Engineer: The target is the CheY chemotaxis protein, or a CheY-like receiver domain, from Cyclonatronum.

Target sequence: MRFEVLVIDDDQITLMLHKTLVSRAGLHNDAKKFLNGKLALDHIIENDADDIAYLALLDINMPVMDGWGFMDGYLAANLKSKLYVVMITSSVDNPDRERAESYPMVIDYFTKPVVKEQVAKLSEHEAIKPLLSA

Starting antibody Fv: VH: EVKLVESGGGLVAPGGSLKLSCAASGFNFDYFFMSWVRQTPEKRLEWVAYIFPSIEAPYYPDTVKGRFTISRDNAKNTLYLQMSSLKSEDTAIYYCIRISVKRNYWGQGTTLTVSS VL: DVLMTQTPLSLPVSLGDQASISCRSSQTLELLNPNGNLEWYLQKPGQSPKLLIYRVSNRASGVPDRFSGSGSGTDFTLKISRVEAEDLGVYYCFQRYQFKLTFGGGTKLEIK

Predicted complex (target, then binder):
């Protein structure tokens, strides 16, 4: 099973910080950066296969295609790949958590600023752990 | 409180048409996937339509594809099922459902009877 | 095309008995795939179905701990440790993969 980590945020500085954090936490050495949901979705669609899994660190609010649009697009495309999402938010707003209950790929929520300890815990997640040792 | 209220059921002759409505309240309607599921007189549950938060992504099983149209009006918090070319096997209680991973909310149902 | 087969179709019990309901899928379910889900519902007379168990073994909010779900692969089980009168009705297993929804045929739990 091939494994890619995607960092998705409309802020270039945030993208670099999250990519660095993913590497320092030992989760992945070459996370791919995307400035919006559309670019990330196009990447997943173009590379779709039954032997690849993605973990996306996904900001909710972005221009062009927000985090919700990204997840809708993935589900609508009926792809062969596996997608796991950690949603990144500025607040613990209950409406966002309730909305996220419709999205089965969402495995966790991080509040900004994201710290190494949050990312490092993903290595122990039941769905992610097998992907790291493959 | 999440509330889903179906309406528009009734008695229709074979080959007829009918439009069901589901009024939603107590939540942000435009955030959620919605579905129609029917229960036959034999108590079988059958999926008949599924729609994304956007109106342009509907899905159907082959048994109703081409005859049924699911739609939503997010401004009115209302889900619709337009049914045409109705058959006796379409006789059922039709439930409106808000779909989620941990909790699905079902309406009380509205009954369609297709009979001559 | 996944088929869900429930057994038994009818399950007569005495109050306080343990009850066990089986659901078998025609294909192995990938429940670690985030798009996959195996659920159990109870429909009481005159009511709409109510979610009991999601993702095989997790009780929905407000569901008593006498309900438990288990299973993997193609074989899934719902157990009720001590049947109460409020538990009577028809039980359904349900499989969701993305937007394809498949229900078992139902099991009527009734008093002997």
């Amino acid at each position: 099973m091939r494994f890619e980590v995607l960092v998705i945020d409309d802020d270039q500085i945030t993208l670099m910080l999250h990519k660095t954090l993913v590497s320092r936490a030992g989760l992945h050495n070459d996370a791919k950066k995307f400035l919006n949901g559309k670019l990330a979705l196009d990447h997943i669609i173009e590379n779709d296969a039954d032997d690849i899994a993605y973990l996306a660190l996904l900001d909710i609010n972005m221009p062009v295609m927000d985090g919700w649009g990204f997840m809708d697009g993935y589900l609508a495309a009926n792809l062969k790949s596996k997608l796991y999402v950690v949603m990144i938010t500025s607040s613990v707003d209950n409406p966002d958590r309730e909305r996220a209950e419709s999205y089965p790929m969402v495995i966790d929520y991080f509040t900004k600023p994201v710290v190494k300890e949050q990312v490092a815990k993903l290595s122990e997640h039941e769905a992610i752990k097998p992907l790291l040792s493959a | 409180e999440v509330k889903l209220v179906e309406s528009g059921g009734g008695l229709v002759a074979p080959g007829g048409s009918l439009k069901l409505s589901c009024a939603a309240s107590g939540f942000n309607f435009d955030y959620f996937f919605m579905s129609w599921v029917r229960q036959t007189p034999e108590k079988r549950l059958e999926w008949v339509a599924y729609i994304f938060p956007s109106i342009e992504a509907p899905y159907y099983p082959d048994t109703v594809k081409g005859r049924f149209t699911i739609s939503r009006d997010n401004a009115k918090n209302t889900l619709y099922l337009q049914m045409s070319s109705l058959k006796s096997e379409d006789t059922a209680i039709y439930y409106c459902i808000r779909i989620s991973v941990k909790r699905n909310y079902w309406g009380q149902g509205t009954t369609l009877t297709v009979s001559s | 095309d996944v088929l869900m087969t429930q057994t038994p179709l009818s399950l007569p019990v005495s109050l306080g008995d343990q009850a066990s309901i089986s659901c078998r899928s025609s294909q192995t379910l990938e429940l670690l795939n985030p798009n996959g889900n195996l659920e159990w519902y109870l429909q009481k007379p005159g009511q709409s179905p109510k979610l009991l168990i999601y993702r095989v073994s997790n009780r929905a909010s407000g569901v008593p701990d006498r309900f438990s779900g288990s299973g993997s692969g193609t074989d899934f089980t719902l157990k009720i440790s001590r049947v109460e009168a409020e538990d009577l009705g028809v039980y359904y297993c349900f499989q969701r993969y993305q937007f394809k929804l498949t229900f078992g045929g139902g099991t009527k739990l009734e008093i002997k």

Analyst: All structures and changes in binding here are computed predictions, not measurements.

Engineer: Numbering sequentially along each chain, what does threonine in place of heavy-chain Asn104 do?

Analyst: Predicted affinity decreases, so the starting design remains the incumbent. Neither residue keeps up any contact with the target from this CDR-H3 position, which leaves the loss unexplained by the interface.

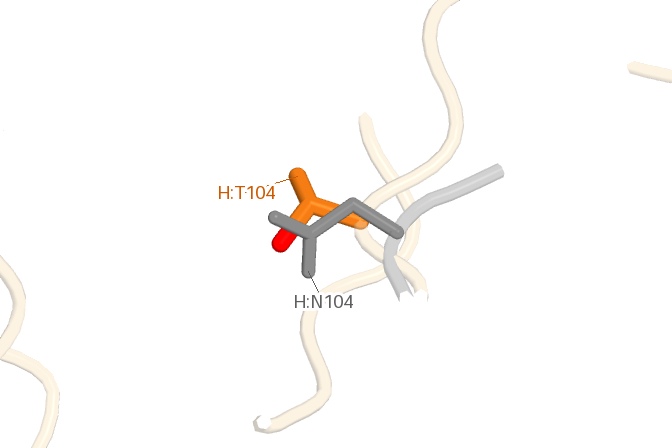
Threonine in place of heavy-chain Asn104, with the old side chain gray and the new one orange; target residues, blue in close-ups, are too distant to appear. The close-ups each come from a single predicted structure, whose polar contacts are dashed; some don't hold up in repeat predictions, and the text doesn't count them.

Engineer: What about leucine in place of heavy-chain Asn28, in CDR-H1?

Analyst: It underperforms in silico and is dropped. Asparagine only grazes the target's Pro95, whereas leucine rests against it. A hydrocarbon chain against a proline ring is a reasonable pairing, but the added contact brings no benefit here.

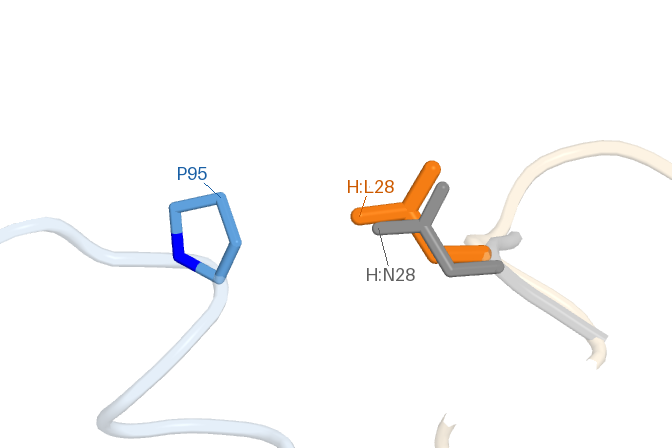
Leucine in place of heavy-chain Asn28, with target Pro95.

Engineer: And methionine in place of heavy-chain Phe52, in CDR-H2?

Analyst: Predicted affinity decreases sharply, and phenylalanine stays. Its ring lies against Asp72, Leu75 and Ala76 on a target helix. With methionine, the complex cannot be placed reliably. A flexible, unbranched chain may support this patch poorly, though there are no dependable contacts to confirm that.

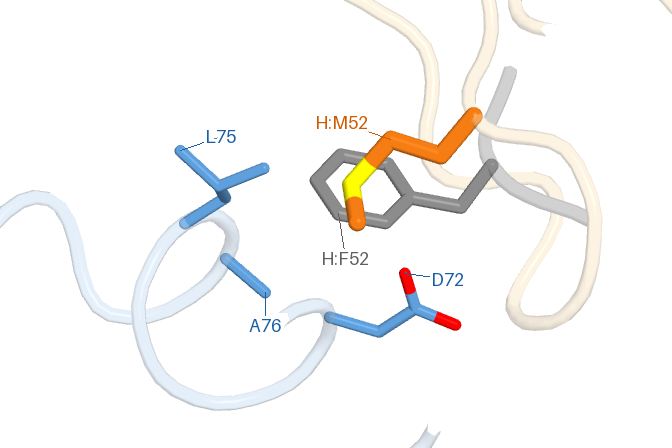
Methionine in place of heavy-chain Phe52, with target Asp72, Leu75 and Ala76.

Engineer: Suppose we put leucine in place of heavy-chain Phe52 and asparagine in place of light-chain Gln98.

Analyst: Predicted affinity is essentially unchanged, so the incumbent stands. Leucine covers the target's Leu75 and Ala76 but not Asp72. In CDR-L3, the shorter asparagine gives up glutamine's faint contact with target Asn78 and Leu79. The antibody also settles differently: heavy-chain Tyr59 gains a hydrogen bond to the target's Leu75 backbone, while heavy-chain Val101 leaves target Pro104. These changes may offset one another.

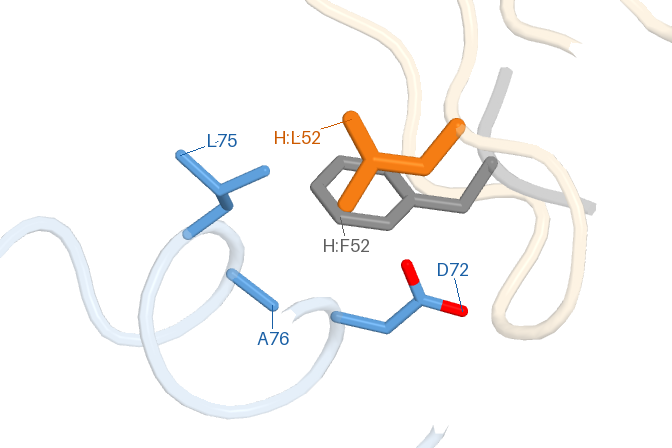
Leucine in place of heavy-chain Phe52, with target Asp72, Leu75 and Ala76.

Engineer: How does leucine in place of heavy-chain Phe52 fare alongside histidine in place of light-chain Phe99?

Analyst: The pair outperforms in silico and becomes the incumbent. Leucine again sits against target Leu75 and Ala76. In CDR-L3, phenylalanine brushes target Leu75 and Asn78, while histidine brushes only Asn78, a polar neighbor that may suit its polar ring. Heavy-chain Phe32 and Ser100 also close in on target Ser102. Neither substitution appears alone, so the credit belongs to the pair.

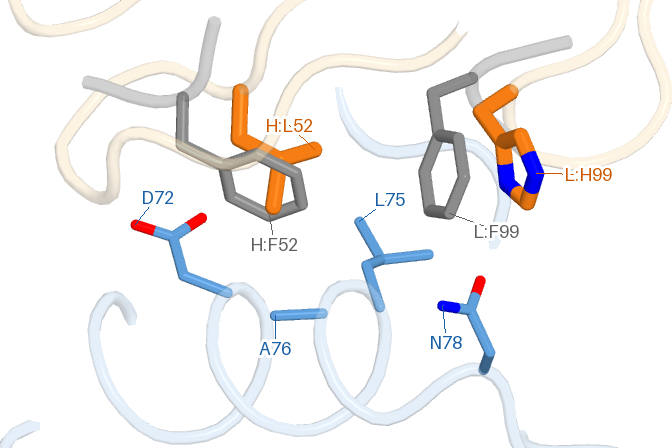
Leucine in place of heavy-chain Phe52 and histidine in place of light-chain Phe99, with target Asp72, Leu75, Ala76 and Asn78.

Engineer: What happens with glycine in place of heavy-chain Ser100, in CDR-H3?

Analyst: Predicted affinity increases, and glycine is carried forward. Serine presses against the target's Ser102, while glycine hardly reaches it. Since less contact does better, I infer that removing the side chain eases crowding or lets the loop take a more favorable backbone shape.

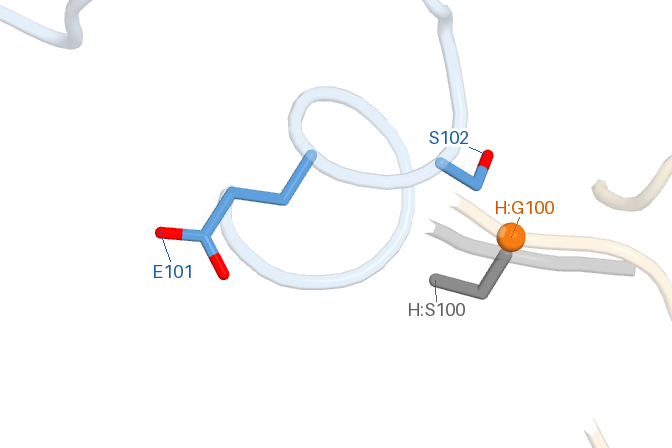
Glycine in place of heavy-chain Ser100, with target Glu101 and Ser102.

Engineer: Take alanine in place of heavy-chain Ser54, with serine back in place of heavy-chain Gly100.

Analyst: That round underperforms in silico, and both are discarded. Ser54, in CDR-H2, hydrogen-bonds to target Asp72; alanine lacks the hydroxyl and makes only glancing contact. The restored serine meets target Ser102 again, as does heavy-chain Phe33, but light-chain Arg55 loses its hydrogen bond to the target's Pro104 backbone. Undoing the glycine could explain the decline by itself, so alanine's share is uncertain.

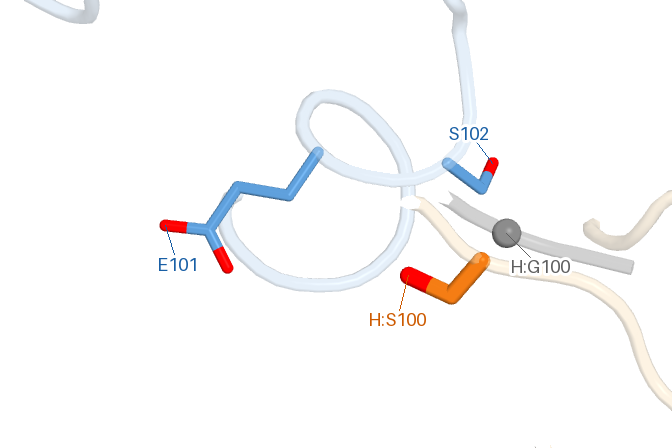
Serine in place of heavy-chain Gly100, with target Glu101 and Ser102.

Engineer: What about glycines in place of both light-chain Pro34 and Asn35, in CDR-L1?

Analyst: Predicted affinity decreases, so the incumbent keeps both residues. Proline nestles against target Tyr84 and Met105, and asparagine skims Tyr74. Glycine at 34 only grazes target Pro104 and Met105, and glycine at 35 only Pro104. Light-chain Arg55 again loses its bond. Heavy-chain Val101 gains contact with target Glu101 and Ser102, and light-chain Arg96 bonds to that serine's backbone, but lost packing and a floppier loop probably outweigh these gains.

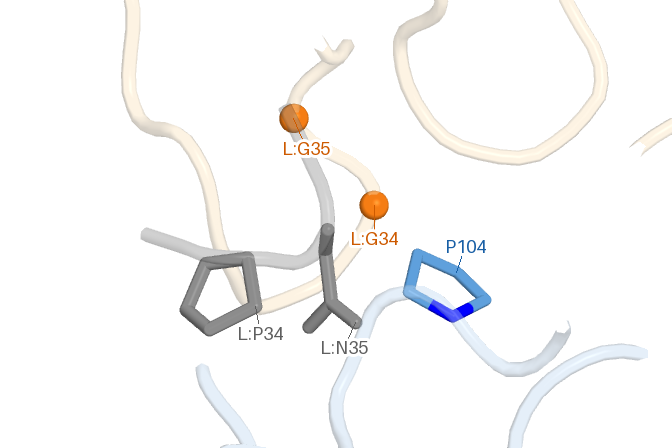
Glycines in place of light-chain Pro34 and Asn35, with target Pro104 and the old binder overlaid on the new pose.

Engineer: In the same loop, what does lysine in place of light-chain Leu31 do?

Analyst: It outperforms in silico, giving a new incumbent. Leucine has no lasting contact with the target, whereas lysine just reaches target Glu126. A positive charge near that carboxylate plausibly helps, although no salt bridge is predicted. Light-chain Asn35 also gains a hydrogen bond to the target's Ser81 backbone, so part of the benefit may be indirect.

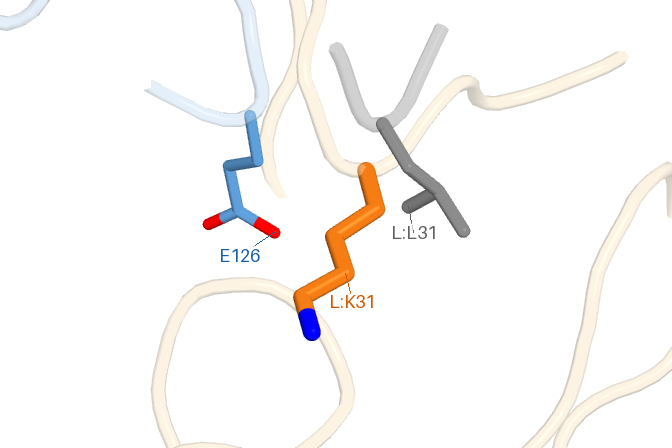
Lysine in place of light-chain Leu31, with target Glu126.

Engineer: And histidine in place of heavy-chain Asn28?

Analyst: Predicted affinity holds about level, and asparagine stays. Histidine turns a light touch on target Pro95 into fuller contact, as leucine does. Neither improves the design, which suggests little is gained by covering that proline.

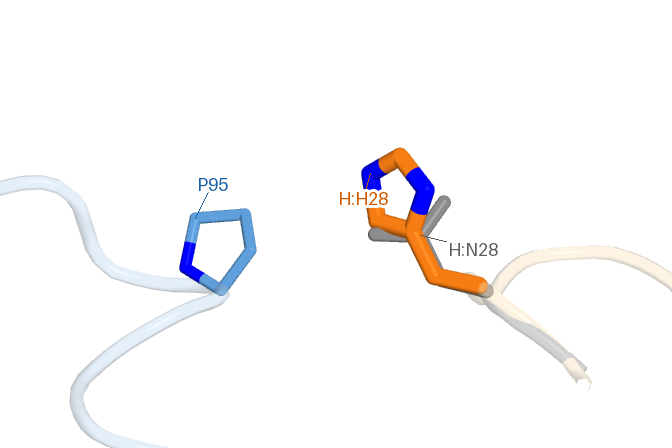
Histidine in place of heavy-chain Asn28, with target Pro95.

Engineer: How about proline in place of heavy-chain Tyr31, also in CDR-H1?

Analyst: Proline underperforms in silico and is set aside. Both residues lie against target Arg99, and light-chain Asn35 even gains a hydrogen bond to target Tyr74, so the contacts alone do not explain it. A broad aromatic ring may be the better partner for arginine, or proline may strain the loop.

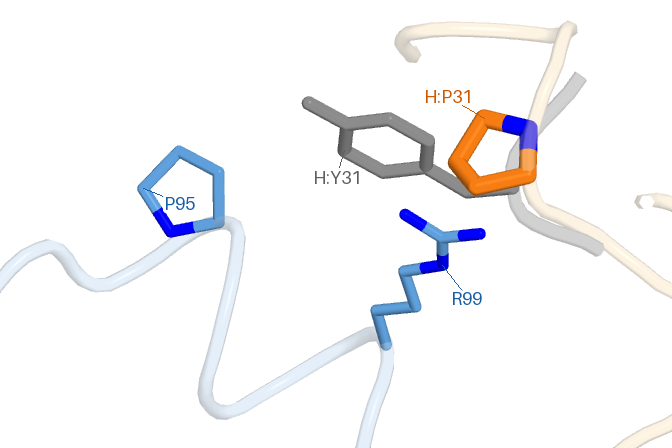
Proline in place of heavy-chain Tyr31, with target Pro95 and Arg99.

Engineer: What comes of methionine in place of light-chain His99?

Analyst: There is a large decrease in predicted affinity, and histidine is retained. In the current incumbent, histidine both leans on target Leu75 and hydrogen-bonds to its backbone. Methionine contacts Leu75 and Pro104, but its side chain cannot donate that bond.

The antibody also moves. Light-chain Glu30 loses its salt bridge to target Lys82, light-chain Leu32 its backbone bond to target Tyr84, and heavy-chain Val101 its contact with target Pro104. New interactions, including a salt bridge from heavy-chain Lys102 to target Glu101, fail to compensate. Histidine seems to help hold the whole arrangement in position.

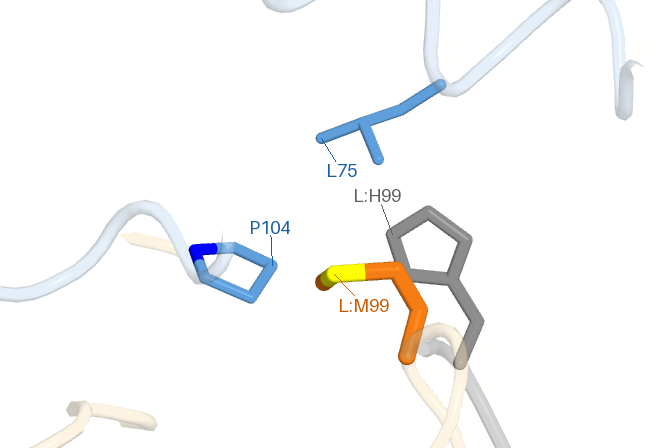
Methionine in place of light-chain His99, with target Leu75 and Pro104 and the old binder overlaid on the new pose.

Engineer: And asparagine in place of heavy-chain Phe33, in CDR-H1?

Analyst: It underperforms in silico by a wide margin, so the incumbent is unchanged. Phenylalanine spans target Leu75, Ser102 and Tyr103, while the small, polar asparagine scarcely reaches Ser102. Light-chain His99 also loses its hold on target Leu75. Heavy-chain Tyr59 and Val101 gain hydrogen bonds to the target's backbone, but these apparently cannot replace the ring's hydrophobic packing.

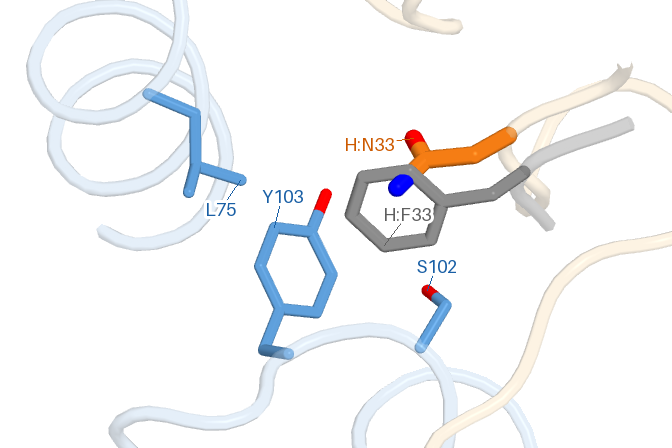
Asparagine in place of heavy-chain Phe33, with target Leu75, Ser102 and Tyr103.

Engineer: What does isoleucine in place of light-chain Leu32 do, in CDR-L1?

Analyst: Predicted affinity is much the same, and leucine remains. Both make a backbone hydrogen bond to target Tyr84 and sit against Glu126 and Ala127; isoleucine adds packing with Tyr84. Heavy-chain Lys102 gains a salt bridge to target Glu101, while heavy-chain Ser54 loses its backbone bond to target Asp72 and light-chain Asn35 its bond to target Ser81. The exchange appears roughly even.

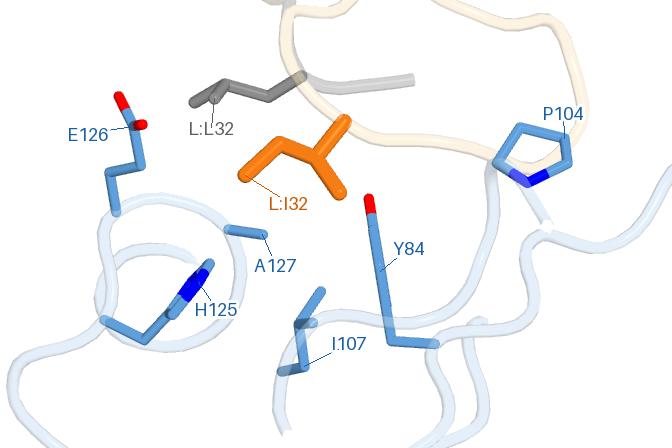
Isoleucine in place of light-chain Leu32, with target Tyr84, Pro104, Ile107, His125, Glu126 and Ala127.

Engineer: Which design is best overall?

Analyst: The one with heavy-chain Leu52 and Gly100 and light-chain Lys31 and His99. Its predicted affinity is far above that of the start, and its interface is modelled with confidence.

Its sequence is: VH: EVKLVESGGGLVAPGGSLKLSCAASGFNFDYFFMSWVRQTPEKRLEWVAYILPSIEAPYYPDTVKGRFTISRDNAKNTLYLQMSSLKSEDTAIYYCIRIGVKRNYWGQGTTLTVSS VL: DVLMTQTPLSLPVSLGDQASISCRSSQTLEKLNPNGNLEWYLQKPGQSPKLLIYRVSNRASGVPDRFSGSGSGTDFTLKISRVEAEDLGVYYCFQRYQHKLTFGGGTKLEIK

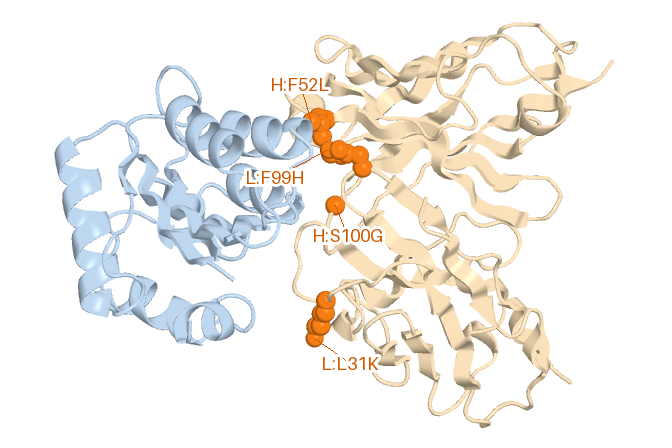
The final complex, with the target pale blue, the binder pale orange and the side chains that differ from the start as orange spheres.

Engineer: So what does this target want from a binder?

Analyst: On the heavy chain, the predictions favor aromatic rings at 33, across target Leu75, Ser102 and Tyr103, and at 31, against target Arg99. They favor glycine at 100 and accept leucine at 52, beside target Ala76. The modelled interface also relies on heavy-chain Ser54 bonding to target Asp72 and heavy-chain Arg98 pairing with target Glu98, though neither is tested alone.

On the light chain, they favor histidine at 99, bonding to the target's Leu75 backbone, and lysine at 31, near target Glu126. Leucine or isoleucine serves at 32, with Pro34 and Asn35 kept beside it and Glu30 paired with target Lys82.

They disfavor methionine at heavy-chain 52 or light-chain 99, a small polar residue at heavy-chain 33, proline at heavy-chain 31, threonine at heavy-chain 104 and paired glycines at light-chain 34 and 35. Extra contact is not enough in itself: covering target Pro95 from heavy-chain 28 brings no predicted gain.